# Residue by Residue: An Antibody Fv Against Guanylate Kinase

The target is guanylate kinase from Candidatus Liberibacter solanacearum.

Target sequence: MSHIFVLMGKAGVGKTSIAKRVVEESYNLTYPLGTTTRKPRRDEKDGVDYRFISLKRFKEWDKQGRFIETTVYRNEHYGLLKQDILELMDKEFDVLTILTPDGLDVFKKRFGKKVTSIFITPPSEKRVKSEEDISETTGKPNPR

Starting antibody Fv, with the heavy and light chains each numbered sequentially from their own first residue: VH: EVQLVESGGGLVQPGGSLRLSCAASGYDLGDAFINWVRQAPGKGLEWMGWIFTGDGIAIYADSVKGRFTFSLDTSKSTAYLQMNSLRAEDTAVYYCARKDLGSLEDYWGQGTLVTVSS VL: DIQMTQSPSSLSASVGDRVTITCKASQNVRNNLAWYQQKPGKAPKALIYSASSLQSGVPYRFSGSGSGTDFTLTISSLQPEDFATYYCQQYLYLPKTFGQGTKVEIK

Predicted complex (target, then binder):
Amino acid sequence: MSHIFVLMGKAGVGKTSIAKRVVEESYNLTYPLGTTTRKPRRDEKDGVDYRFISLKRFKEWDKQGRFIETTVYRNEHYGLLKQDILELMDKEFDVLTILTPDGLDVFKKRFGKKVTSIFITPPSEKRVKSEEDISETTGKPNPR
Amino acid sequence: EVQLVESGGGLVQPGGSLRLSCAASGYDLGDAFINWVRQAPGKGLEWMGWIFTGDGIAIYADSVKGRFTFSLDTSKSTAYLQMNSLRAEDTAVYYCARKDLGSLEDYWGQGTLVTVSS
Amino acid sequence: DIQMTQSPSSLSASVGDRVTITCKASQNVRNNLAWYQQKPGKAPKALIYSASSLQSGVPYRFSGSGSGTDFTLTISSLQPEDFATYYCQQYLYLPKTFGQGTKVEIK
Repeated sequence: MSHIFVLMGKAGVGKTSIAKRVVEESYNLTYPLGTTTRKPRRDEKDGVDYRFISLKRFKEWDKQGRFIETTVYRNEHYGLLKQDILELMDKEFDVLTILTPDGLDVFKKRFGKKVTSIFITPPSEKRVKSEEDISETTGKPNPR
Repeated sequence: EVQLVESGGGLVQPGGSLRLSCAASGYDLGDAFINWVRQAPGKGLEWMGWIFTGDGIAIYADSVKGRFTFSLDTSKSTAYLQMNSLRAEDTAVYYCARKDLGSLEDYWGQGTLVTVSS
Repeated sequence: DIQMTQSPSSLSASVGDRVTITCKASQNVRNNLAWYQQKPGKAPKALIYSASSLQSGVPYRFSGSGSGTDFTLTISSLQPEDFATYYCQQYLYLPKTFGQGTKVEIK
């Protein structure tokens, strides 16, 4: 039975790093592919790090209601496709993702009891630093 | 108990079109994956894709992408397979198979025969 | 596409025999493997999902094992109603793919 886990927590608590480590150490848990309009970096591959698409296609898919959640970060669009979640559930994977509170509400409305949120608290708040997670949406780590 | 009944098969000329139905008996479609699978005479099984009944999102195998379209009529608890530009190699028994969201078990209809001949 | 190769292609066995059918995937499919039974003129019927989990209503004489690339369907005591063709299917990668089938004939 597939289940969806949503990591929640303050910006900078390391949600993305934690999610990736948990997935790497789990047998049936996976992190869904994000979709973005930014260009891939030198060390990134399409279909591995993100699905990289044009802004025109992103807006077209957004109009068609294909995204669960979208956001804008540094003038680039990021989103999580419904199709990418459904494919993982069809394959009987459990899904681990990071969403905004609004995105979590969408997931709970759609998937109900299959959604569990996990709140992460840092050991020291004042020393949590660096790249803010505030603009993070579904399926994307902080940009470098 | 979930029962699926395919219908709409028949004889069609190459280049023609046909629409198959997959009706869920006595029960709403709910949230499920409806898989379409075909079997050419004397051959094995070929997965063609699925449609998710909750929101109509569909995934297609490359062999049928562009020519075949999955759709739903939730008011009739029915999934459809629209087949266009049919070819002789599309001759097969067509099955629909249902897997409910969160279930690992699936259930198949009895199939409907499509024959494409010139 | 992931190729699924079944062995043997066909077999004959007597009522009461233990029958073993193997399925090999061309790459690792984890435990995302199903087994189906198809009788002549009928739709496939699901037997096993997740490599080893028995579908509801399937007799306990059927069992599945394996993971990764090597999988086995076992019928512990063959019955006359088990005359059929058996297919494995991987569903980790798209397109989902079936093995070529194994025909089981009762002597």

Nobody measured binding here; every structure and every outcome below was computed by a structure prediction model.

## Round 1: heavy D55S and heavy K99R

The first round put D55S in CDR-H2 together with K99R in CDR-H3, and the pair was strongly disfavored by the calculation. The starting design therefore remained the template, the best design so far on which each round builds. In it, heavy Asp55 made only marginal contact with target Lys82, Leu86 and Arg110, while heavy Lys99 formed a salt bridge with target Asp90 and a hydrogen bond to its backbone. With both replacements, the model could no longer place the antibody with confidence. Arginine keeps lysine's positive charge, so the loss is not explained by charge at position 99, and the contacts do not show which replacement was responsible.

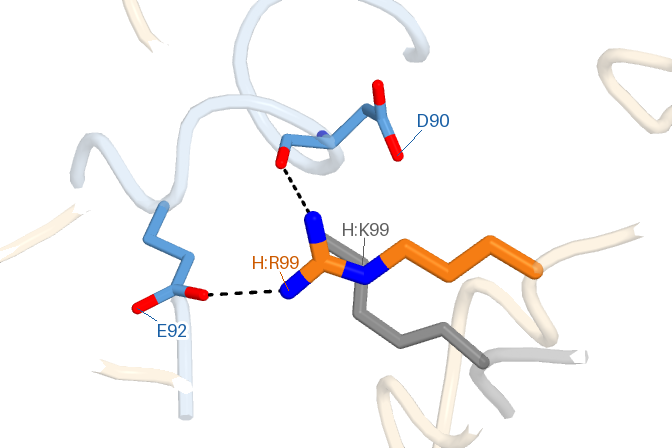
Heavy K99R beside target Asp90 and Glu92, with the old side chain in gray, the new one in orange and the target's residues in blue. Each close-up shows one of several predicted models, with close polar atoms joined by dashes; some don't hold up in repeat predictions, and the text doesn't count them.

## Round 2: heavy L101F and light N32R

L101F in CDR-H3 was paired with N32R in CDR-L1, and predicted affinity rose, so both replacements entered the template. Heavy Leu101 had rested against target Met89 and Lys114; Phe101 kept those contacts and added target Ile4, Leu86 and Phe111. Light Asn32 had made one hydrogen bond, to the backbone of target Lys91. Arg32 kept it, added hydrogen bonds to target Asn28 and the backbone of Glu92, and packed against Glu92. A likely reason is that a larger, aromatic side chain covers more of the nonpolar surface near heavy 101, though the round does not separate its contribution from that of Arg32.

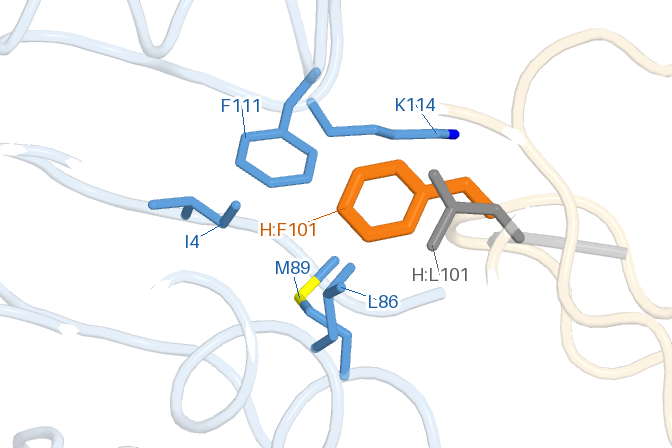
Heavy L101F among target Ile4, Leu86, Met89, Phe111 and Lys114.

## Round 3: heavy K99Y, heavy L104N and light R32H

Three replacements, K99Y and L104N in CDR-H3 and R32H in CDR-L1, were predicted to bind far more weakly together, and the template did not change. Heavy Tyr99 lost the salt bridge to target Asp90 and instead hydrogen bonded to and packed against target Glu92. Heavy Leu104 had packed on Glu92, but Asn104 made only slight contact there and with target Met1. Light His32 kept the hydrogen bond to the backbone of Lys91 and packed on Lys91 and Phe93, but lost the bonds to Asn28 and Glu92. The missing positive charge opposite Asp90 probably hurt, although three replacements share the result.

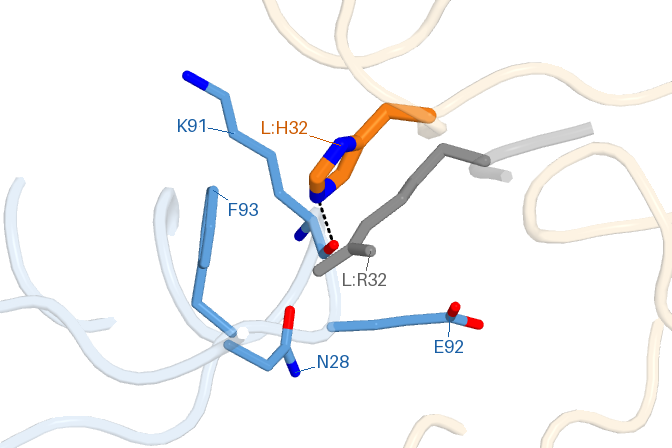
Light R32H near target Asn28, Lys91, Glu92 and Phe93.

## Round 4: heavy F33Y and heavy G54Q

F33Y in CDR-H1 was combined with G54Q in CDR-H2, and the calculation ranked the pair far below the template, which was kept. Heavy Phe33 had packed against target Leu86 and Asp90, and the backbone of heavy Gly54 had hydrogen bonded to target Arg110. Neither new residue could be placed reliably at the interface. Without a trustworthy pose, the contacts cannot explain the drop or assign it to either position.

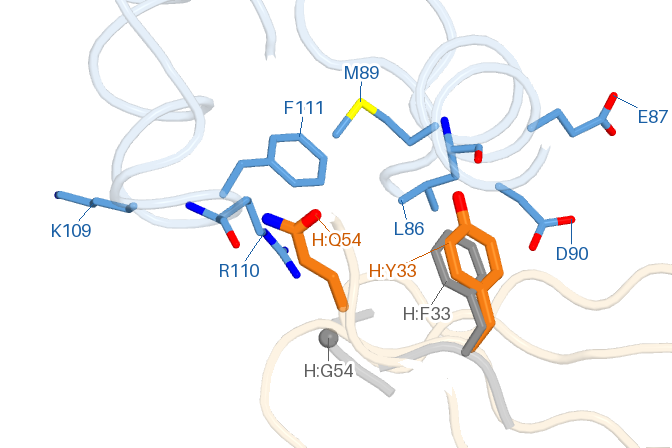
Heavy F33Y and G54Q, with the variant laid onto the template's pose, near target Leu86, Glu87, Met89, Asp90, Lys109, Arg110 and Phe111.

## Round 5: heavy F101L and light R32H

Here F101L, which restored the starting residue in CDR-H3, was joined by R32H in CDR-L1. Predicted affinity fell sharply, and the template stood. Heavy Leu101 touched only target Met89 and Phe111, losing Ile4, Leu86 and Lys114. Light His32 again gave up its hydrogen bonds to Asn28 and the backbone of Glu92, keeping the one to the backbone of Lys91 and packing on Lys91 and Phe93. Leucine's smaller size may account for the reduced coverage around heavy 101, but the histidine changed too, so the blame cannot be divided.

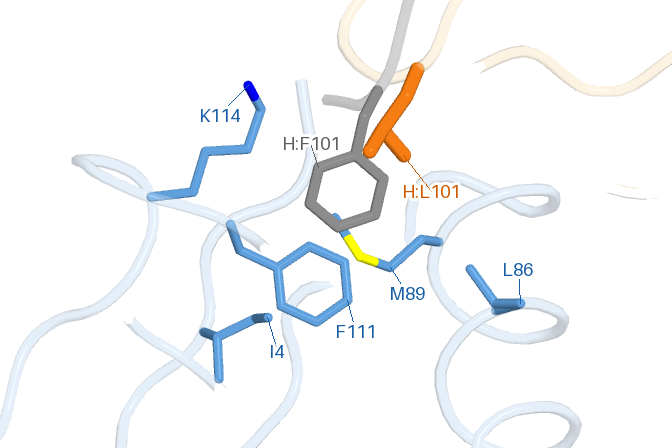
Heavy F101L among target Ile4, Leu86, Met89, Phe111 and Lys114.

## Round 6: heavy F33Y, heavy I59V and heavy G102K

This round changed all three heavy-chain CDRs, with F33Y, I59V and G102K, and was heavily disfavored by the calculation. The template was retained. The antibody shifted on the target: heavy Tyr33 hydrogen bonded to the backbone of target Gln83 and packed on Leu86 and Glu87, no longer on Asp90. Heavy Val59 lost the packing that Ile59 had made on Gln83 and Glu87, and heavy Lys102 only grazed target Lys114. Heavy Trp50 also lost its contacts with Leu86 and Asp90. A lysine facing Lys114 puts like charges together, which may have contributed, but the shift affected the whole interface.

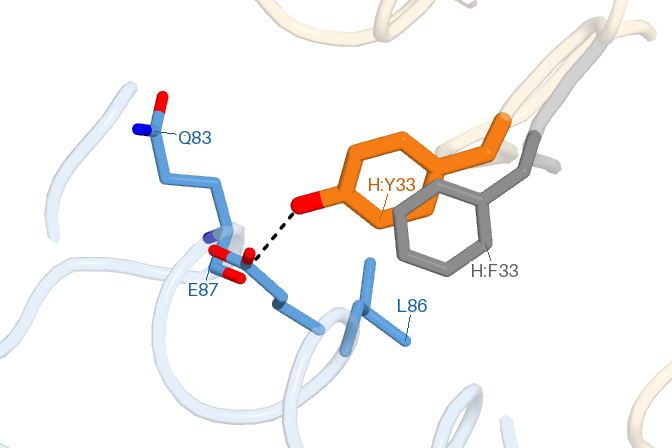
Heavy F33Y near target Gln83, Leu86 and Glu87, with the old antibody laid onto the new pose.

## Round 7: light L92Y and light K96G

Two CDR-L3 replacements, L92Y and K96G, were predicted to weaken binding greatly, leaving the template as it was. Light Leu92 had packed against target Phe93, and light Lys96 had formed a salt bridge with target Asp90. With both altered, the model found no reliable placement. Glycine has no side chain to supply the lost positive charge, which is a plausible cause, but Tyr92 may have contributed as well.

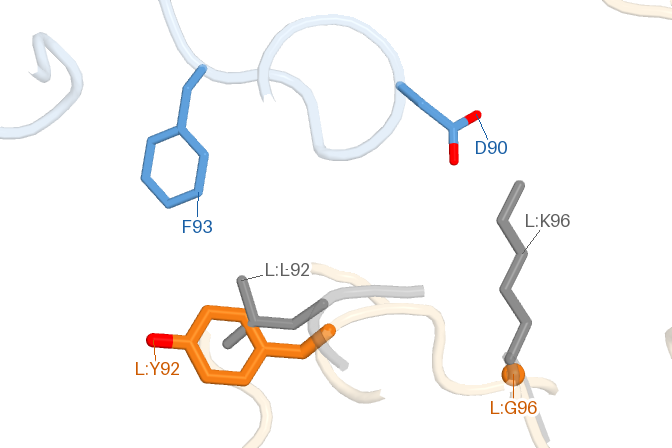
Light L92Y and K96G, with the variant laid onto the template's pose, near target Asp90 and Phe93.

## Round 8: heavy K99R, light Y91V and light L94W

K99R in CDR-H3 was tried with Y91V and L94W in CDR-L3, and the set was predicted to bind more weakly, so the template carried on unchanged. Heavy Arg99 preserved the salt bridge to target Asp90 and hydrogen bonded to the backbones of Met89 and Asp90. Light Trp94 gained packing on Glu87 and Asp90 and a hydrogen bond to Asp90, while still packing on Lys91. Light Tyr91, however, had hydrogen bonded to target Glu92, and Val91 made only faint contact with Lys91. Valine's side chain cannot form hydrogen bonds, so that loss may have mattered. Contacts from heavy Trp50 to Leu86 and Glu87 also disappeared.

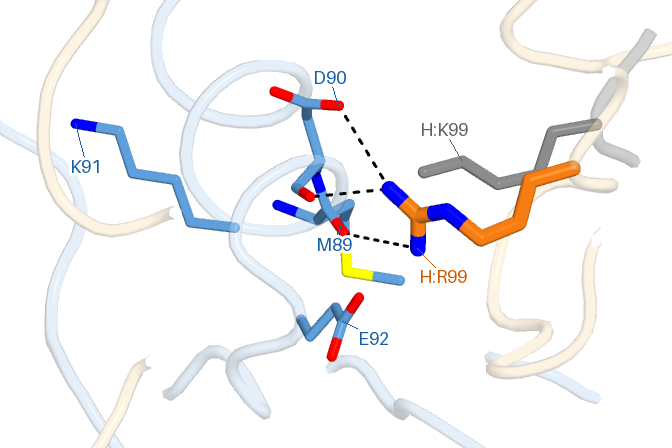
Heavy K99R near target Met89, Asp90, Lys91 and Glu92.

## Round 9: heavy D55E and heavy L104T

D55E in CDR-H2 and L104T in CDR-H3 were made together and were favored by the calculation; both joined the template. Heavy Asp55 had made only marginal contact, whereas Glu55 formed a salt bridge with target Arg110. Heavy Thr104 still packed on target Glu92, as leucine had. Heavy Lys99 also gained a salt bridge to Glu92, while light Ser50 lost its hydrogen bond there. Glutamate has the same charge as aspartate on a longer side chain, which probably helped it engage Arg110, although the gain belongs to the pair.

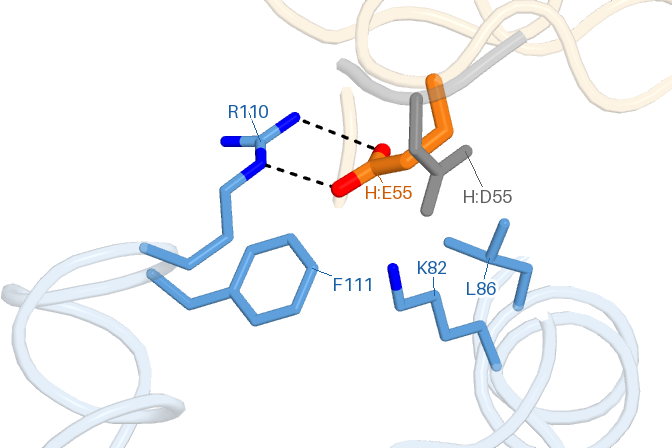
Heavy D55E near target Lys82, Leu86, Arg110 and Phe111.

## Round 10: heavy G102R and light R32L

With G102R in CDR-H3 and R32L in CDR-L1, predicted affinity dropped steeply, and the template was not replaced. Heavy Gly102 had shared a backbone-to-backbone hydrogen bond with target Ser2; Arg102 lost it and only brushed target Met1 and Lys114. Light Leu32 packed on Lys91 and Phe93 but made none of arginine's hydrogen bonds. The salt bridge between heavy Lys99 and target Asp90 vanished too. Placing arginine near the positively charged Lys114 was probably unfavorable, but Leu32 was present as well.

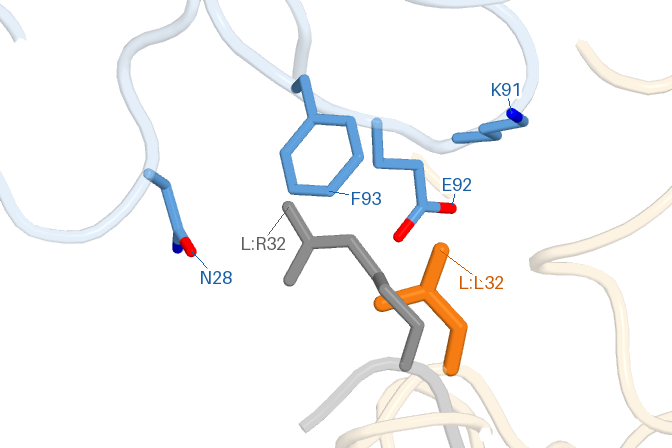
Light R32L near target Asn28, Lys91, Glu92 and Phe93.

## Round 11: heavy E105R, light R32P and light S50R

E105R in CDR-H3, R32P in CDR-L1 and S50R in CDR-L2 were together predicted to bind more tightly, and all three passed into the template. Heavy position 105 had no lasting contact with the target before or after. Light Pro32 gave up arginine's hydrogen bonds but still packed on target Phe93, while neighboring light Asn31 gained a hydrogen bond to Asn28. Light Ser50 had only skimmed target Glu92; Arg50 packed on Asn28 and Glu92 and hydrogen bonded to the backbone of Glu92. A positive side chain beside an acidic residue is a sensible source of the gain, though no replacement was tested alone.

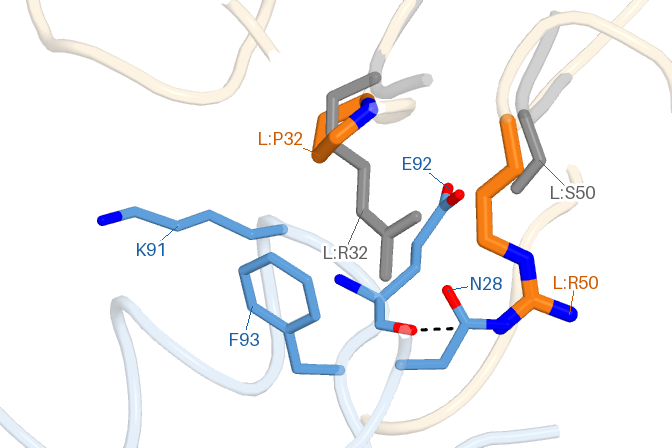
Light R32P and S50R near target Asn28, Lys91, Glu92 and Phe93.

## Round 12: heavy F33Y and heavy F52L

F33Y in CDR-H1 accompanied F52L in CDR-H2, and the model predicted far weaker binding; the template stayed in place. Heavy Tyr33 still packed on target Leu86 and Asp90 but lost Met89. Heavy Leu52 kept its contact with Leu86. Elsewhere, heavy Trp50 lost its hydrogen bond to Asp90, and heavy Ile57 lost its packing on Lys82 and Gln83. Tyrosine's added polar group may suit this partly nonpolar spot poorly, but Leu52 could equally have contributed.

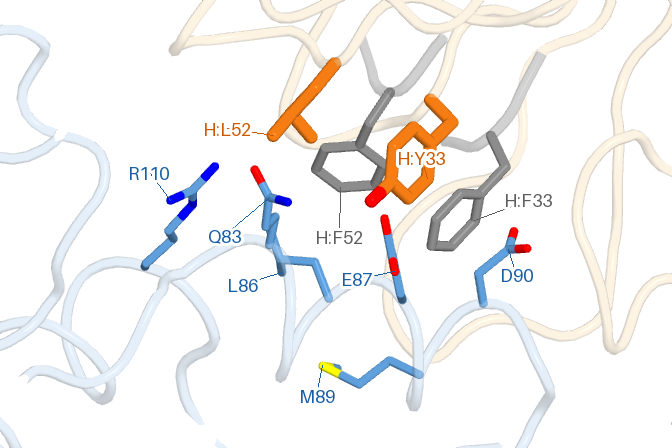
Heavy F33Y and F52L near target Gln83, Leu86, Glu87, Met89, Asp90 and Arg110.

## Round 13: heavy D31N and light Y49L

D31N in CDR-H1 was paired with Y49L in the light-chain framework, and the combination was disfavored, so the template persisted. Heavy Asp31 had formed a salt bridge with target Arg110. Asn31 replaced it with hydrogen bonds to Arg110's side chain and backbone. Light position 49 made only slight contact with target Glu92 either way. Neutral asparagine cannot balance arginine's charge, which probably explains some of the predicted loss, even though heavy Glu55 gained a salt bridge to target Lys82.

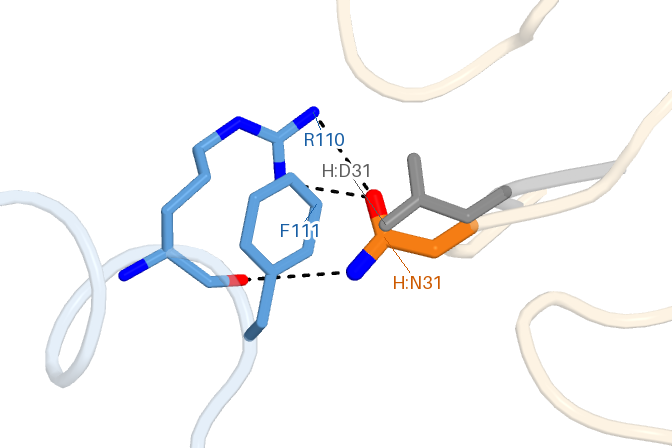
Heavy D31N near target Arg110 and Phe111.

## Round 14: heavy F33M and heavy G54T

F33M in CDR-H1 and G54T in CDR-H2 were predicted to cost a great deal of affinity, and the template was left alone. Heavy Met33 packed only on target Asp90, losing Leu86 and Met89. Heavy Thr54 gained a hydrogen bond to target Arg110, where glycine had made little contact. Heavy Trp50 lost both its packing on Asp90 and its hydrogen bond to it. Methionine lacks phenylalanine's aromatic ring, a possible reason for the poorer coverage, but the effect of Thr54 cannot be separated out.

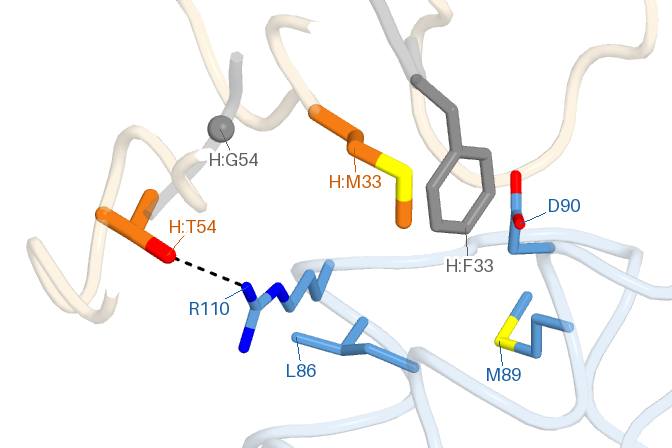
Heavy F33M and G54T near target Leu86, Met89, Asp90 and Arg110.

## Round 15: heavy F101L, heavy T104L and light R50S

F101L, T104L and R50S returned three positions to their starting residues, and predicted affinity fell; the template was kept. Heavy Leu101 held on to target Met89 and Lys114 but lost Leu86 and Phe111. Heavy Leu104 still packed on Glu92. Light Ser50 formed a hydrogen bond to Glu92, but lost arginine's packing on Asn28 and Glu92. Smaller side chains at heavy 101 and light 50 probably covered less of the target, with the share of each unknown.

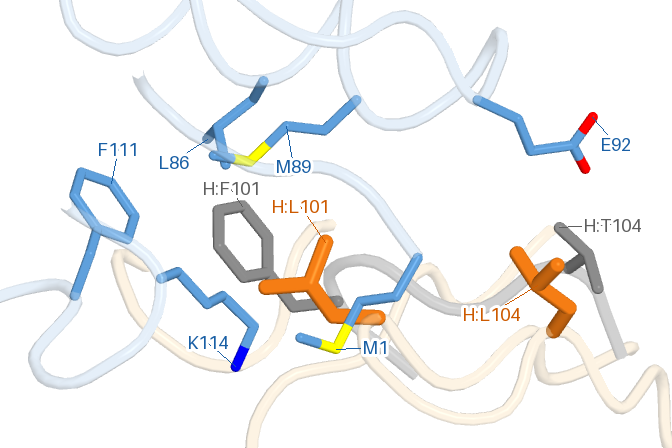
Heavy F101L and T104L near target Met1, Leu86, Met89, Glu92, Phe111 and Lys114.

## Round 16: heavy F33W and heavy I57N

F33W in CDR-H1 was joined by I57N in CDR-H2, a pair the calculation strongly disfavored, and the template was unaltered. Heavy Trp33 packed on the same target residues as phenylalanine: Leu86, Met89 and Asp90. Heavy Ile57 had packed on Lys82, Gln83 and Leu86, whereas Asn57 made only a hydrogen bond to Gln83. Swapping a nonpolar side chain for a polar one probably wasted the contact with Leu86, but a cost from the bulkier tryptophan cannot be excluded.

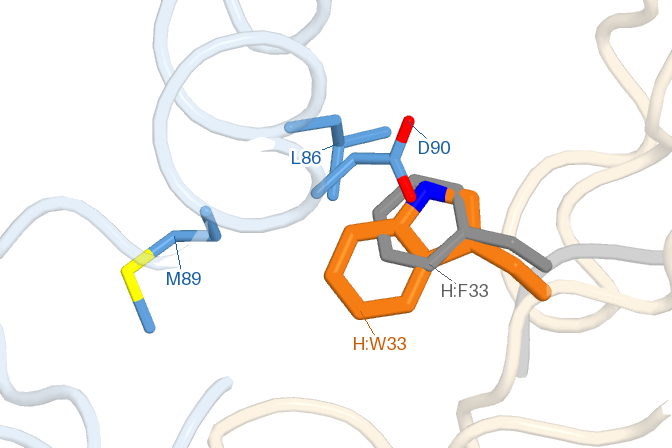
Heavy F33W near target Leu86, Met89 and Asp90.

## Round 17: heavy F101W and light L92I

F101W in CDR-H3 and L92I in CDR-L3 were predicted to bind more weakly than the template, which again went unreplaced. Heavy Trp101 gained target Ser2 and Ile4, plus a hydrogen bond from its backbone to Lys114, but lost Leu86. Light Ile92 kept leucine's contacts: a backbone hydrogen bond to Lys91 and packing on Phe93. Meanwhile, heavy Lys99 lost its salt bridge to Glu92, Gly102 its bond with Ser2, and Thr104 its packing on Glu92. Tryptophan's greater size may have disturbed these neighbors.

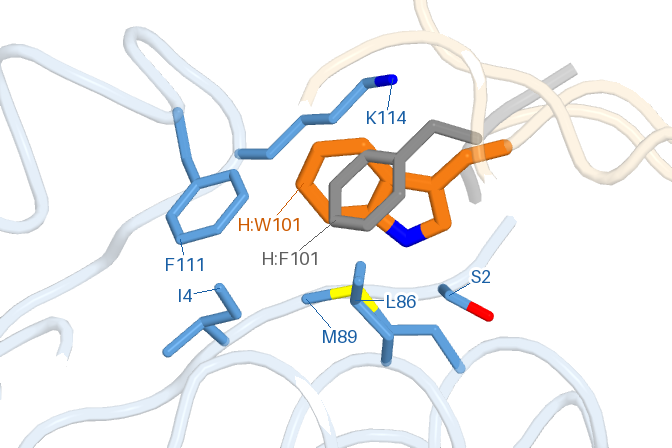
Heavy F101W among target Ser2, Ile4, Leu86, Met89, Phe111 and Lys114.

## The final design

The best design overall was the template formed in round 11. It differs from the start by D55E, L101F, L104T and E105R in the heavy chain and N32P and S50R in the light chain, and it is predicted to bind far more tightly than the starting antibody.

Final antibody Fv, heavy and light chains: VH: EVQLVESGGGLVQPGGSLRLSCAASGYDLGDAFINWVRQAPGKGLEWMGWIFTGEGIAIYADSVKGRFTFSLDTSKSTAYLQMNSLRAEDTAVYYCARKDFGSTRDYWGQGTLVTVSS VL: DIQMTQSPSSLSASVGDRVTITCKASQNVRNPLAWYQQKPGKAPKALIYRASSLQSGVPYRFSGSGSGTDFTLTISSLQPEDFATYYCQQYLYLPKTFGQGTKVEIK

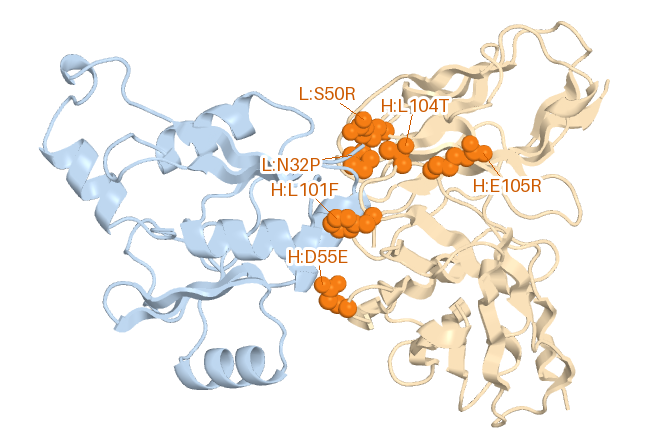
The whole final complex, with the target in pale blue, the antibody in pale orange and the side chains that differ from the start shown as orange spheres.

## What this target wants from a binder

The predictions favor an antibody that matches a patch of mixed character. Target Asp90 and Glu92 call for positive charge, supplied by heavy Lys99, light Lys96 and light Arg50. Losing the charge at heavy 99 or light 96 coincided with large predicted losses. Charge alone was not enough, since arginine at heavy 99 also fared poorly, though always in company. Target Arg110 calls for the opposite, and heavy Asp31 and Glu55 provide it.

Between these charges, target Leu86, Met89 and Phe111 favor nonpolar side chains. Phenylalanine is the preferred residue at heavy 33, where tyrosine, methionine and tryptophan all accompanied steep predicted losses, and at heavy 101, where leucine and tryptophan both ranked lower. Heavy Phe52 and Ile57 are also worth keeping, on thinner evidence. Heavy Gly102 seems best left alone, since lysine and arginine there, near target Lys114, both appeared in strongly disfavored designs; so did glutamine and threonine at heavy Gly54.

Light position 32 carries a caution. Arginine and then proline appeared in favored designs, while histidine and leucine did not, so counting hydrogen bonds would not have predicted the order. Almost every round combined replacements, so these preferences belong to positions seen in company, and single replacements would be needed to settle them.